Fitting a nanobody to an ArsR-type helix-turn-helix protein

A binder to the HTH ArsR-type domain-containing protein from Chloroflexota faces a surface of mixed chemistry. Its helices and loops set aliphatic side chains beside charges, amides and exposed backbone. The problem is to cover the nonpolar parts while finding partners for polar groups that lose their water.

The target sequence: MIDKCDISSVDEQTAGRVASLFESLSDPTRVRIISALVAGEVNVGDLVQAMGLSKSAISHQLRGLRDKRVIRARKKGRKVFISLDDEHISELFKRGLDHVCHE

The starting binder, a nanobody of 118 residues: ELQLVESGGGLVQAGGSLTVSCAASGFTLGIDAMGWSRQAPGKERELVAYINSNGNANYEDTVKGRFTISRDNAKNTLYLQMNSLKPEDTAMYYCARTVIGVGLRTYWGQGTQVTVSG

Predicted structure:
Amino acid sequence: MIDKCDISSVDEQTAGRVASLFESLSDPTRVRIISALVAGEVNVGDLVQAMGLSKSAISHQLRGLRDKRVIRARKKGRKVFISLDDEHISELFKRGLDHVCHE
Amino acid sequence: ELQLVESGGGLVQAGGSLTVSCAASGFTLGIDAMGWSRQAPGKERELVAYINSNGNANYEDTVKGRFTISRDNAKNTLYLQMNSLKPEDTAMYYCARTVIGVGLRTYWGQGTQVTVSG
């Protein structure tokens, strides 16, 4: 099925999935995490340093985002790298940023 | 012109102490976290310590209790006091400022070499 969703009919299940995606962007901390990832894969240690929050606070947020398939993770040795799960998440962030910056 | 300039590196005997400094010029010290990373020959750069937005210090486990990060906003300077140095602390030490924009961007200094002889 090329179109997994029928955009001529947005049933409750599809609406719920879209709502869940937007919930991932409804928190400033999560938005900043997503912002850090739009240019590519990032080491979690670098993200923790950039956020200026505790490792546990960031790990909690990353777990939530991973469970919702907003991000994915891979390990390389002792390091963990994260990236956005697909390009649509990046596009949603960029559109939101454009809107709030208005120009 | 934005600059981060490290200084204070050198040769020190195991068990000794050394303080490295990072002078920031051409910008106000960032709202974002700043920190120290190090890179030993043949190894990946690793975070050593950082100061979060609340001013709280965080350390990599292998340096806890030996290293102290601090910041003097009046002098636009970041410090790393290193005590009880070991040969495995030998590395190029970099001051870093990490900014979250569209993507993650880290601004690095040129580095200062710390060599610990046994």

Every structure and effect reported here rests on computational prediction, not measurement. Residues are numbered sequentially along each chain, without an antibody numbering scheme. Each trial alters the template, meaning the best design so far, and is compared with it. The first template is the starting nanobody, which cannot be placed reliably on the target.

1. When glycine in place of Tyr50 and arginine in place of Gly103 are introduced into the template, predicted binding is weakened. The changes remove a ring from CDR2 and add a long, charged side chain to CDR3. Neither design has a dependable pose, so contacts cannot explain the result.

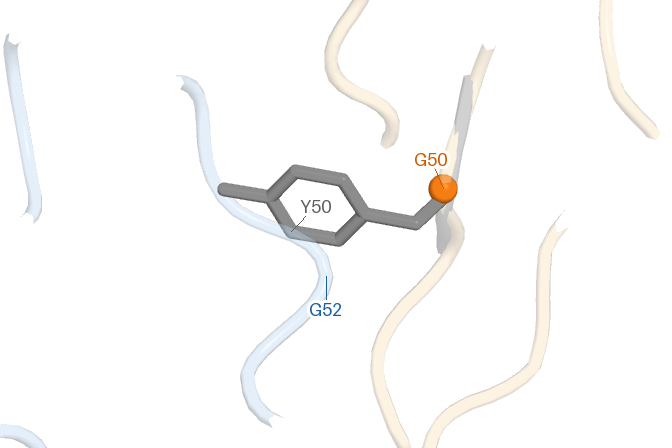
Glycine in place of Tyr50 near target Gly52, with the old binder laid onto the new pose, the old residue gray, the new one orange and the target blue. Only one of the repeated predictions is pictured each time, with dashes for its possible hydrogen bonds; the text goes by what most predictions agree on, which may be fewer bonds.

2. Put simply, valine in place of Asn52 with tryptophan in place of Gly103 is expected to make the binder stick less tightly. Both changes add nonpolar surface, in CDR2 and CDR3 respectively, but the binder's position remains too uncertain to say what that surface meets.

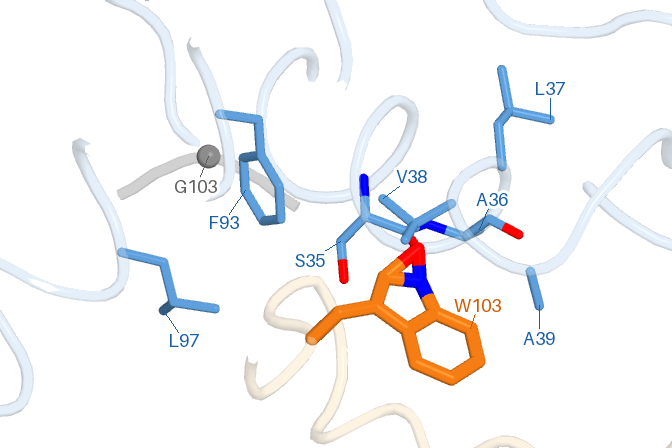
Tryptophan in place of Gly103 near target Ser35, Val38, Phe93 and Leu97, with the old binder laid onto the new pose.

3. Swapped into the template, glutamate in place of Ala33 and asparagine in place of Tyr50 impair computed binding. CDR1 gains a charge and CDR2 trades a ring for a small amide. Again no trustworthy pose is available to interpret, and the starting design remains the template.

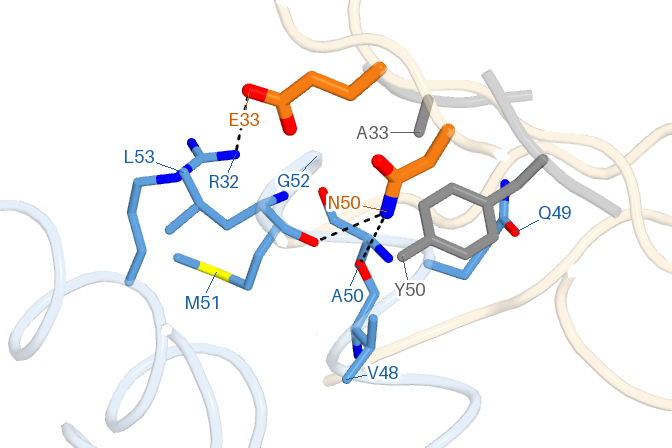
Asparagine in place of Tyr50 and glutamate in place of Ala33, with target Arg32 and Val48 through Leu53.

4. The form with tryptophan in place of Tyr50 and phenylalanine in place of Val102 is predicted to grip the target more tightly. A credible pose now appears. In CDR2, Trp50 lies against target Val48, Gln49, Gly52 and Lys55 and hydrogen-bonds to the backbone of Leu53. In CDR3, Phe102 meets a nonpolar patch of target Val38, Phe93 and Leu97. Either ring may help settle the binder, and both are carried forward.

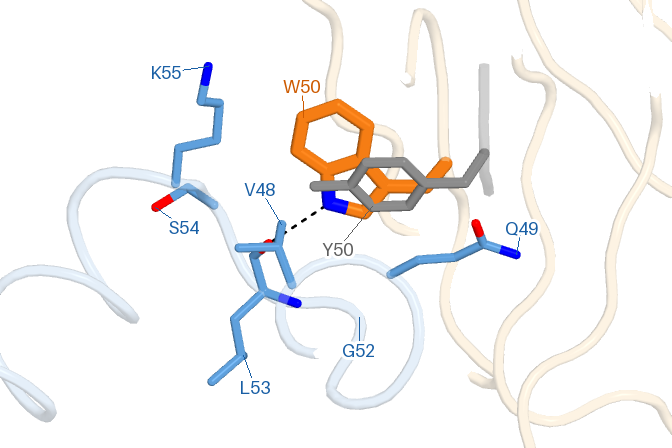
Tryptophan in place of Tyr50, with target Val48, Gln49, Gly52, Leu53 and Lys55.

5. Serine in place of Ala33, together with tyrosine in place of Trp50, seems to hurt modelled binding. Ser33 gains a hydrogen bond to the backbone of target Gln49, which alanine only grazes. Tyr50 still covers target Val48 and Gln49 but gives up Gly52, Lys55 and the bond to Leu53. The smaller ring probably loses more than the serine recovers.

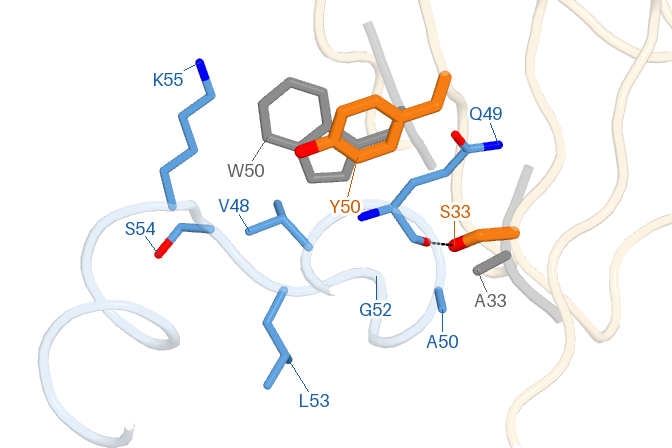
Tyrosine in place of Trp50 and serine in place of Ala33, with target Val48, Gln49, Ala50, Gly52 and Leu53.

6. When serine in place of Asn58 and arginine in place of Gly103 enter the template, predicted binding is greatly weakened. Asn58, in CDR2, has only a light touch on the target, whereas Gly103 forms a main-chain hydrogen bond with target Ser35. The variant has no reliable pose. That close backbone approach may favor glycine, which would also fit trials 1 and 2.

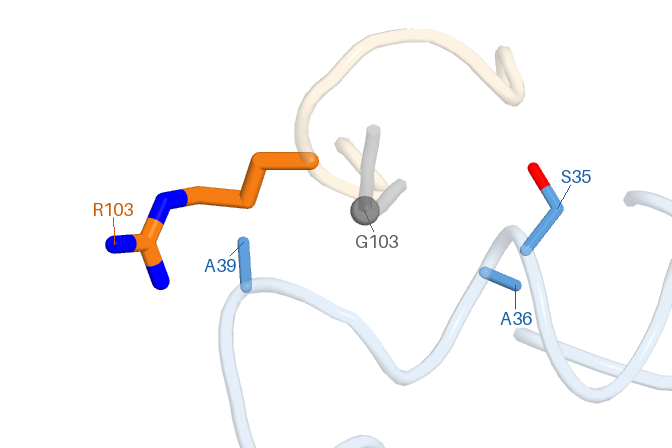
Arginine in place of Gly103, with target Ser35, Ala36 and Ala39.

7. In short, tyrosine in place of Asn58 with phenylalanine in place of Thr98 is expected to make the binder stick far more tightly. Tyr58 rests on target Gly52, Leu53 and Ser54, a loop that asparagine merely brushes. In CDR3, Phe98 extends threonine's contact with target Ala50 to Asp46 and Gln49. Elsewhere, the backbone of binder Trp36 bonds to target Gln49, and binder Leu47 meets target Gly45. Broader coverage plausibly explains the gain, although the two changes cannot be separated. Both join the template.

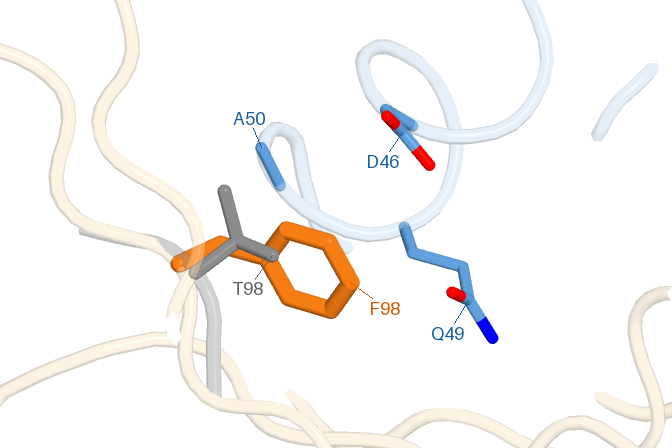
Phenylalanine in place of Thr98, with target Asp46, Gln49 and Ala50.

8. Brought into the template, methionine in place of Trp50 and arginine in place of Phe98 severely impair computed binding. Arg98 forms a salt bridge with target Asp46 and a hydrogen bond to Gln49. Met50, however, scarcely reaches Gln49 and keeps none of the indole's other contacts, while binder Tyr58 loses target Gly52. The new ion pair apparently cannot repay the lost packing.

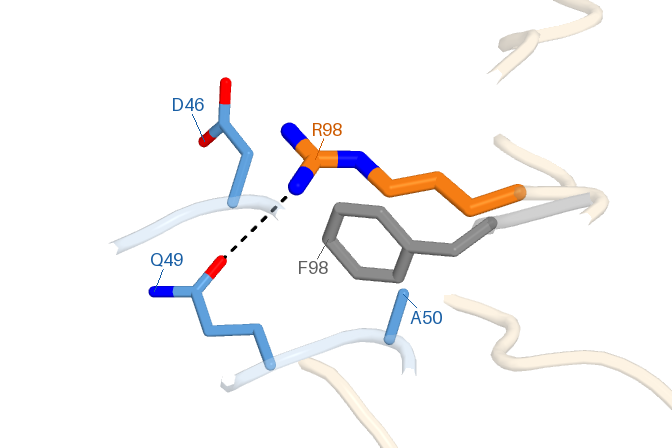
Arginine in place of Phe98, with target Asp46, Gln49 and Ala50.

9. The form with valine in place of Ala33 and serine in place of Thr106 is predicted to grip less tightly. Val33 adds target Gly52 to alanine's contact with Ala50, while Ser106, in CDR3, loses threonine's faint contact with target Asp46. Binder Trp36 and Leu47 also lose their contacts with target Gln49 and Gly45, suggesting a shift in how the binder sits.

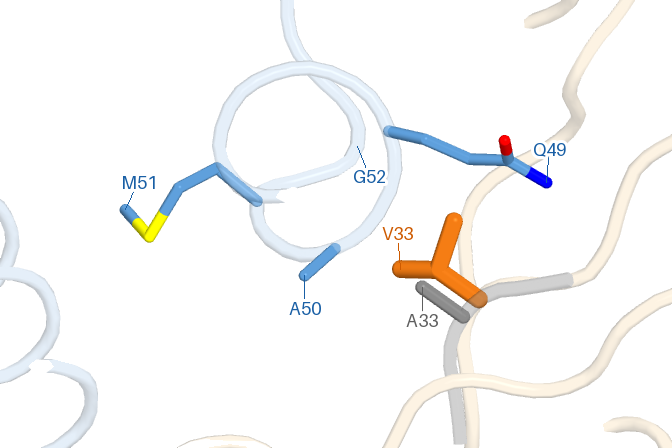
Valine in place of Ala33, with target Gln49, Ala50, Met51 and Gly52.

10. Threonine in place of Phe98, together with valine in place of Phe102, seems to hurt modelled binding. Thr98 keeps target Ala50 and hydrogen-bonds to Gln49 but no longer covers Asp46. Val102 retains target Val38 while falling short of Lys94 and Leu97. The binder covers less of the target, but the contacts do not establish that as the cause.

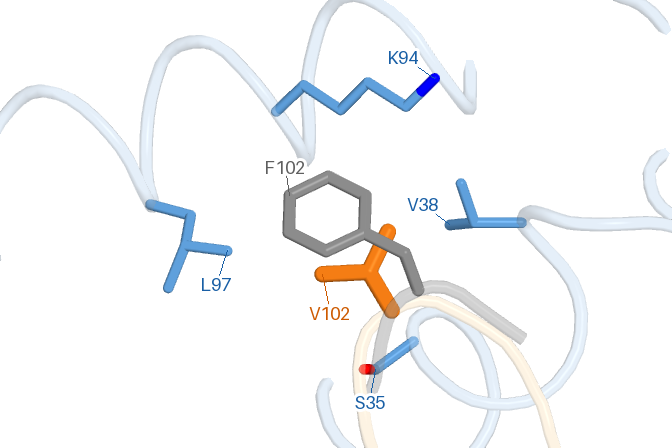
Valine in place of Phe102, with target Ser35, Val38, Lys94 and Leu97.

11. When tyrosine in place of Trp50 and valine in place of Phe102 are introduced, predicted binding is weakened. Here Tyr50 preserves most of the indole's contacts, including the bond to target Leu53, but misses Lys55. Val102 again reaches only target Val38. Keeping that hydrogen bond is evidently not enough, though either change could carry the cost.

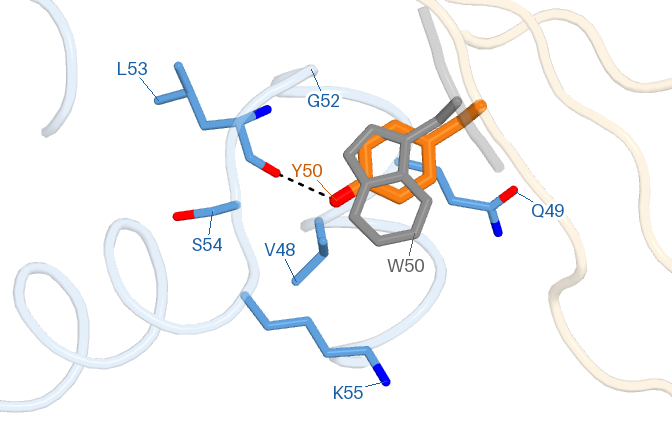
Tyrosine in place of Trp50, with target Val48, Gln49, Gly52, Leu53 and Lys55.

12. Put simply, asparagine in place of Trp50 with tryptophan in place of Leu104 is expected to make the binder stick far less tightly. In the template, Leu104 of CDR3 nestles among target Ala36, Val42, Asp46 and Ala50, its backbone bonded to that of Ala36. The variant cannot be placed with confidence. An indole may be too large there, and asparagine too small to cover what Trp50 does.

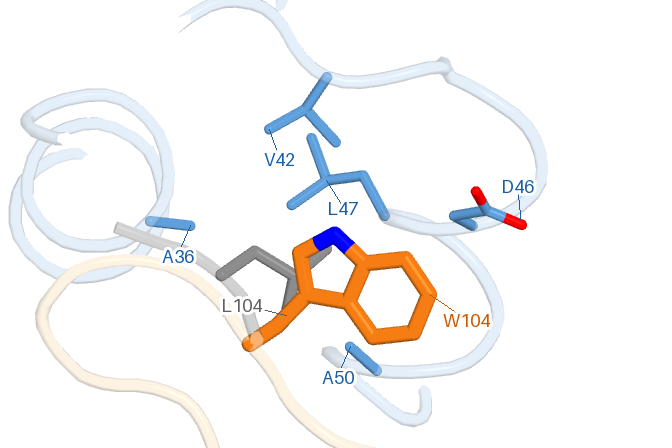
Tryptophan in place of Leu104, with target Ala36, Val42, Asp46, Leu47 and Ala50.

13. Swapped into the template, phenylalanine in place of Gly35 and arginine in place of Thr106 sharply impair computed binding. Arg106 turns a faint contact with target Asp46 into a salt bridge, and binder Asp32 pairs with target Arg32. Yet Phe35, in CDR1, only skims target Gln49, as glycine does. Binder Trp50 loses target Val48, and Trp36 and Leu47 also lose contacts, so the added bulk may disturb neighboring packing.

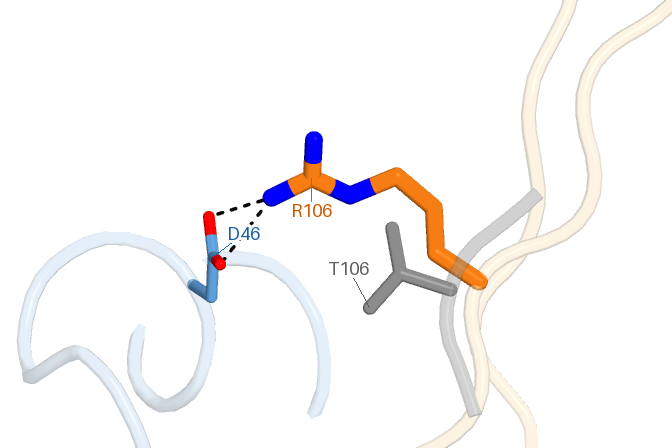
Arginine in place of Thr106, with target Asp46.

14. The form with tyrosine in place of Trp50 and asparagine in place of Tyr58 is predicted to grip much less tightly. Tyr50 gives up target Val48 and Lys55, and Asn58 hardly engages the loop that tyrosine covers. Binder Glu60 also loses its salt bridge to target Lys55. The setback exceeds those of the other Tyr50 variants in trials 5 and 11, which suggests that the ring at 58 matters.

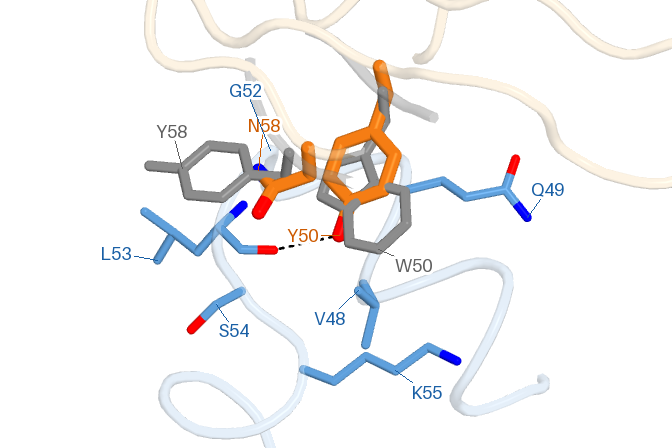
Tyrosine in place of Trp50 and asparagine in place of Tyr58, with target Val48, Gln49 and Gly52 through Lys55.

15. Serine in place of Phe98, together with leucine in place of Phe102, seems to help modelled binding. Ser98 leaves target Asp46 but keeps Ala50 and hydrogen-bonds to Gln49, as does the backbone of binder Ala96. Leu102 retains only target Val38, and binder Leu47 moves from target Gly45 to Val48. Much the same pattern accompanies a loss in trial 10, so the contacts do not readily explain this gain. Both changes pass into the template.

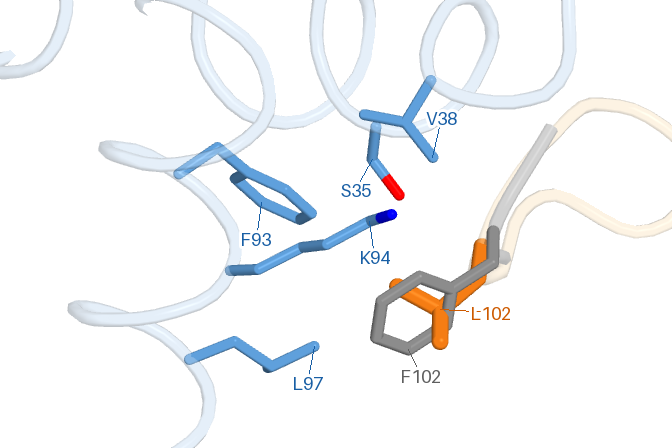
Leucine in place of Phe102, with target Ser35, Val38, Phe93, Lys94 and Leu97.

16. When asparagine in place of Tyr58 and isoleucine in place of Ser98 are introduced, predicted binding is greatly weakened. Asn58 touches target Ser54 and bonds to its backbone but uncovers Gly52 and Leu53. Ile98 lies against target Asp46, Gln49 and Ala50 without serine's hydrogen bond. Phe98 makes similar contacts in an earlier template, so the missing tyrosine is the likelier cause.

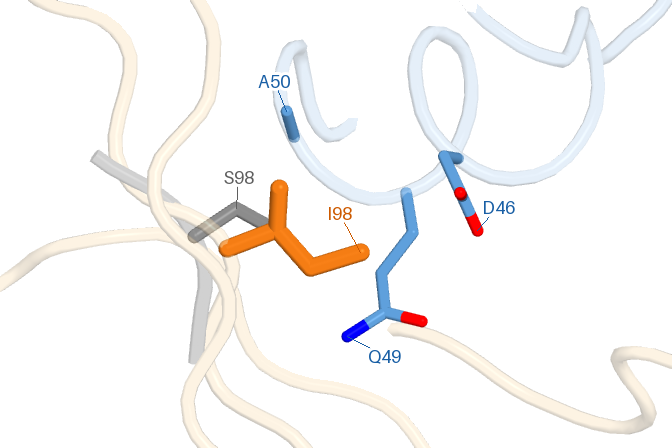
Isoleucine in place of Ser98, with target Asp46, Gln49 and Ala50.

17. In short, valine in place of Tyr58 with glutamine in place of Gly101 is expected to make the binder stick far less tightly. Val58 reaches only Ser54 of the target loop. In CDR3, Gln101 just grazes target Ser35, losing glycine's backbone hydrogen bond. The framework's contacts with target Lys79 and the bond from binder Asn52 to target Gly52 also disappear, suggesting a disturbance across the interface.

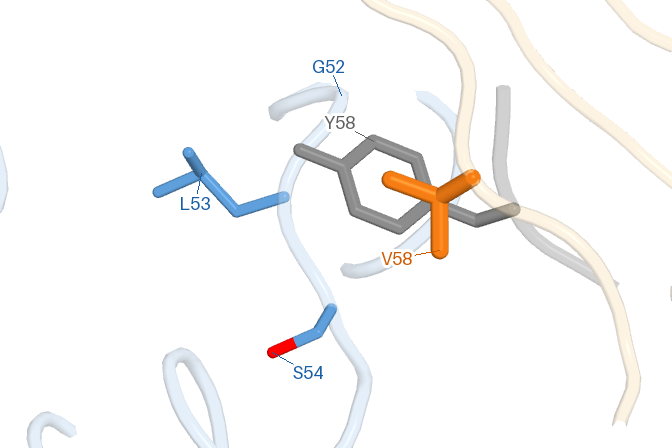
Valine in place of Tyr58, with target Gly52, Leu53 and Ser54.

The best design overall is that of trial 15, which differs from the start by Trp50, Tyr58, Ser98 and Leu102. Its interface is modelled with confidence, and its predicted binding is far better than that of the starting nanobody.

Its sequence: ELQLVESGGGLVQAGGSLTVSCAASGFTLGIDAMGWSRQAPGKERELVAWINSNGNAYYEDTVKGRFTISRDNAKNTLYLQMNSLKPEDTAMYYCARSVIGLGLRTYWGQGTQVTVSG

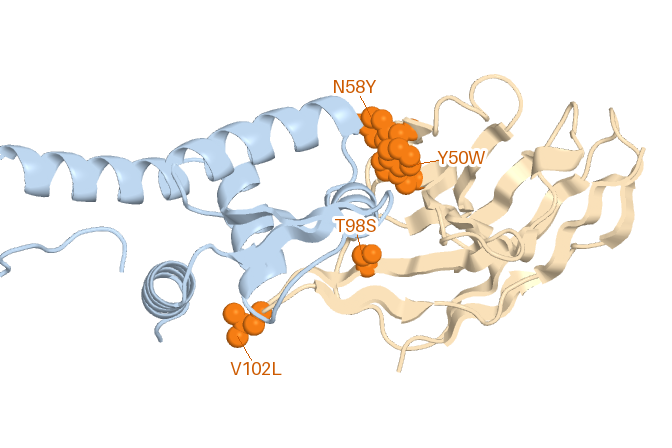
The whole final complex, with the target pale blue, the binder pale orange and the side chains that differ from the start as orange spheres.

Because changes come in pairs throughout, preferences at single positions are inferences. The predictions most consistently favor broad aromatic side chains in CDR2, over the target stretch from Val48 to Lys55. Tryptophan at 50 combines a wide face with a hydrogen-bond donor, and tyrosine at 58 covers the loop where target Gly52 leaves the backbone accessible. Binder Asn52 and the framework residues Leu47 and Glu60 support this patch, while Glu44 and Arg45 reach target Lys79.

In CDR3, the predictions favor serine at 98, bonded to target Gln49, paired with leucine at 102 against target Val38. Phenylalanines are accommodated at both positions but are not required. Binder Gly101 and Gly103 bring their backbones to target Ser35, and Ile100 and Leu104 supply aliphatic packing around target Ala36 and Ala50.

The predictions disfavor variants with smaller side chains at binder positions 50 or 58, a return to valine at 102, replacements for Ala33, or added bulk at 35, 101, 103 or 104. They also argue against gaining a salt bridge to target Asp46 at the expense of the packing around binder Trp50.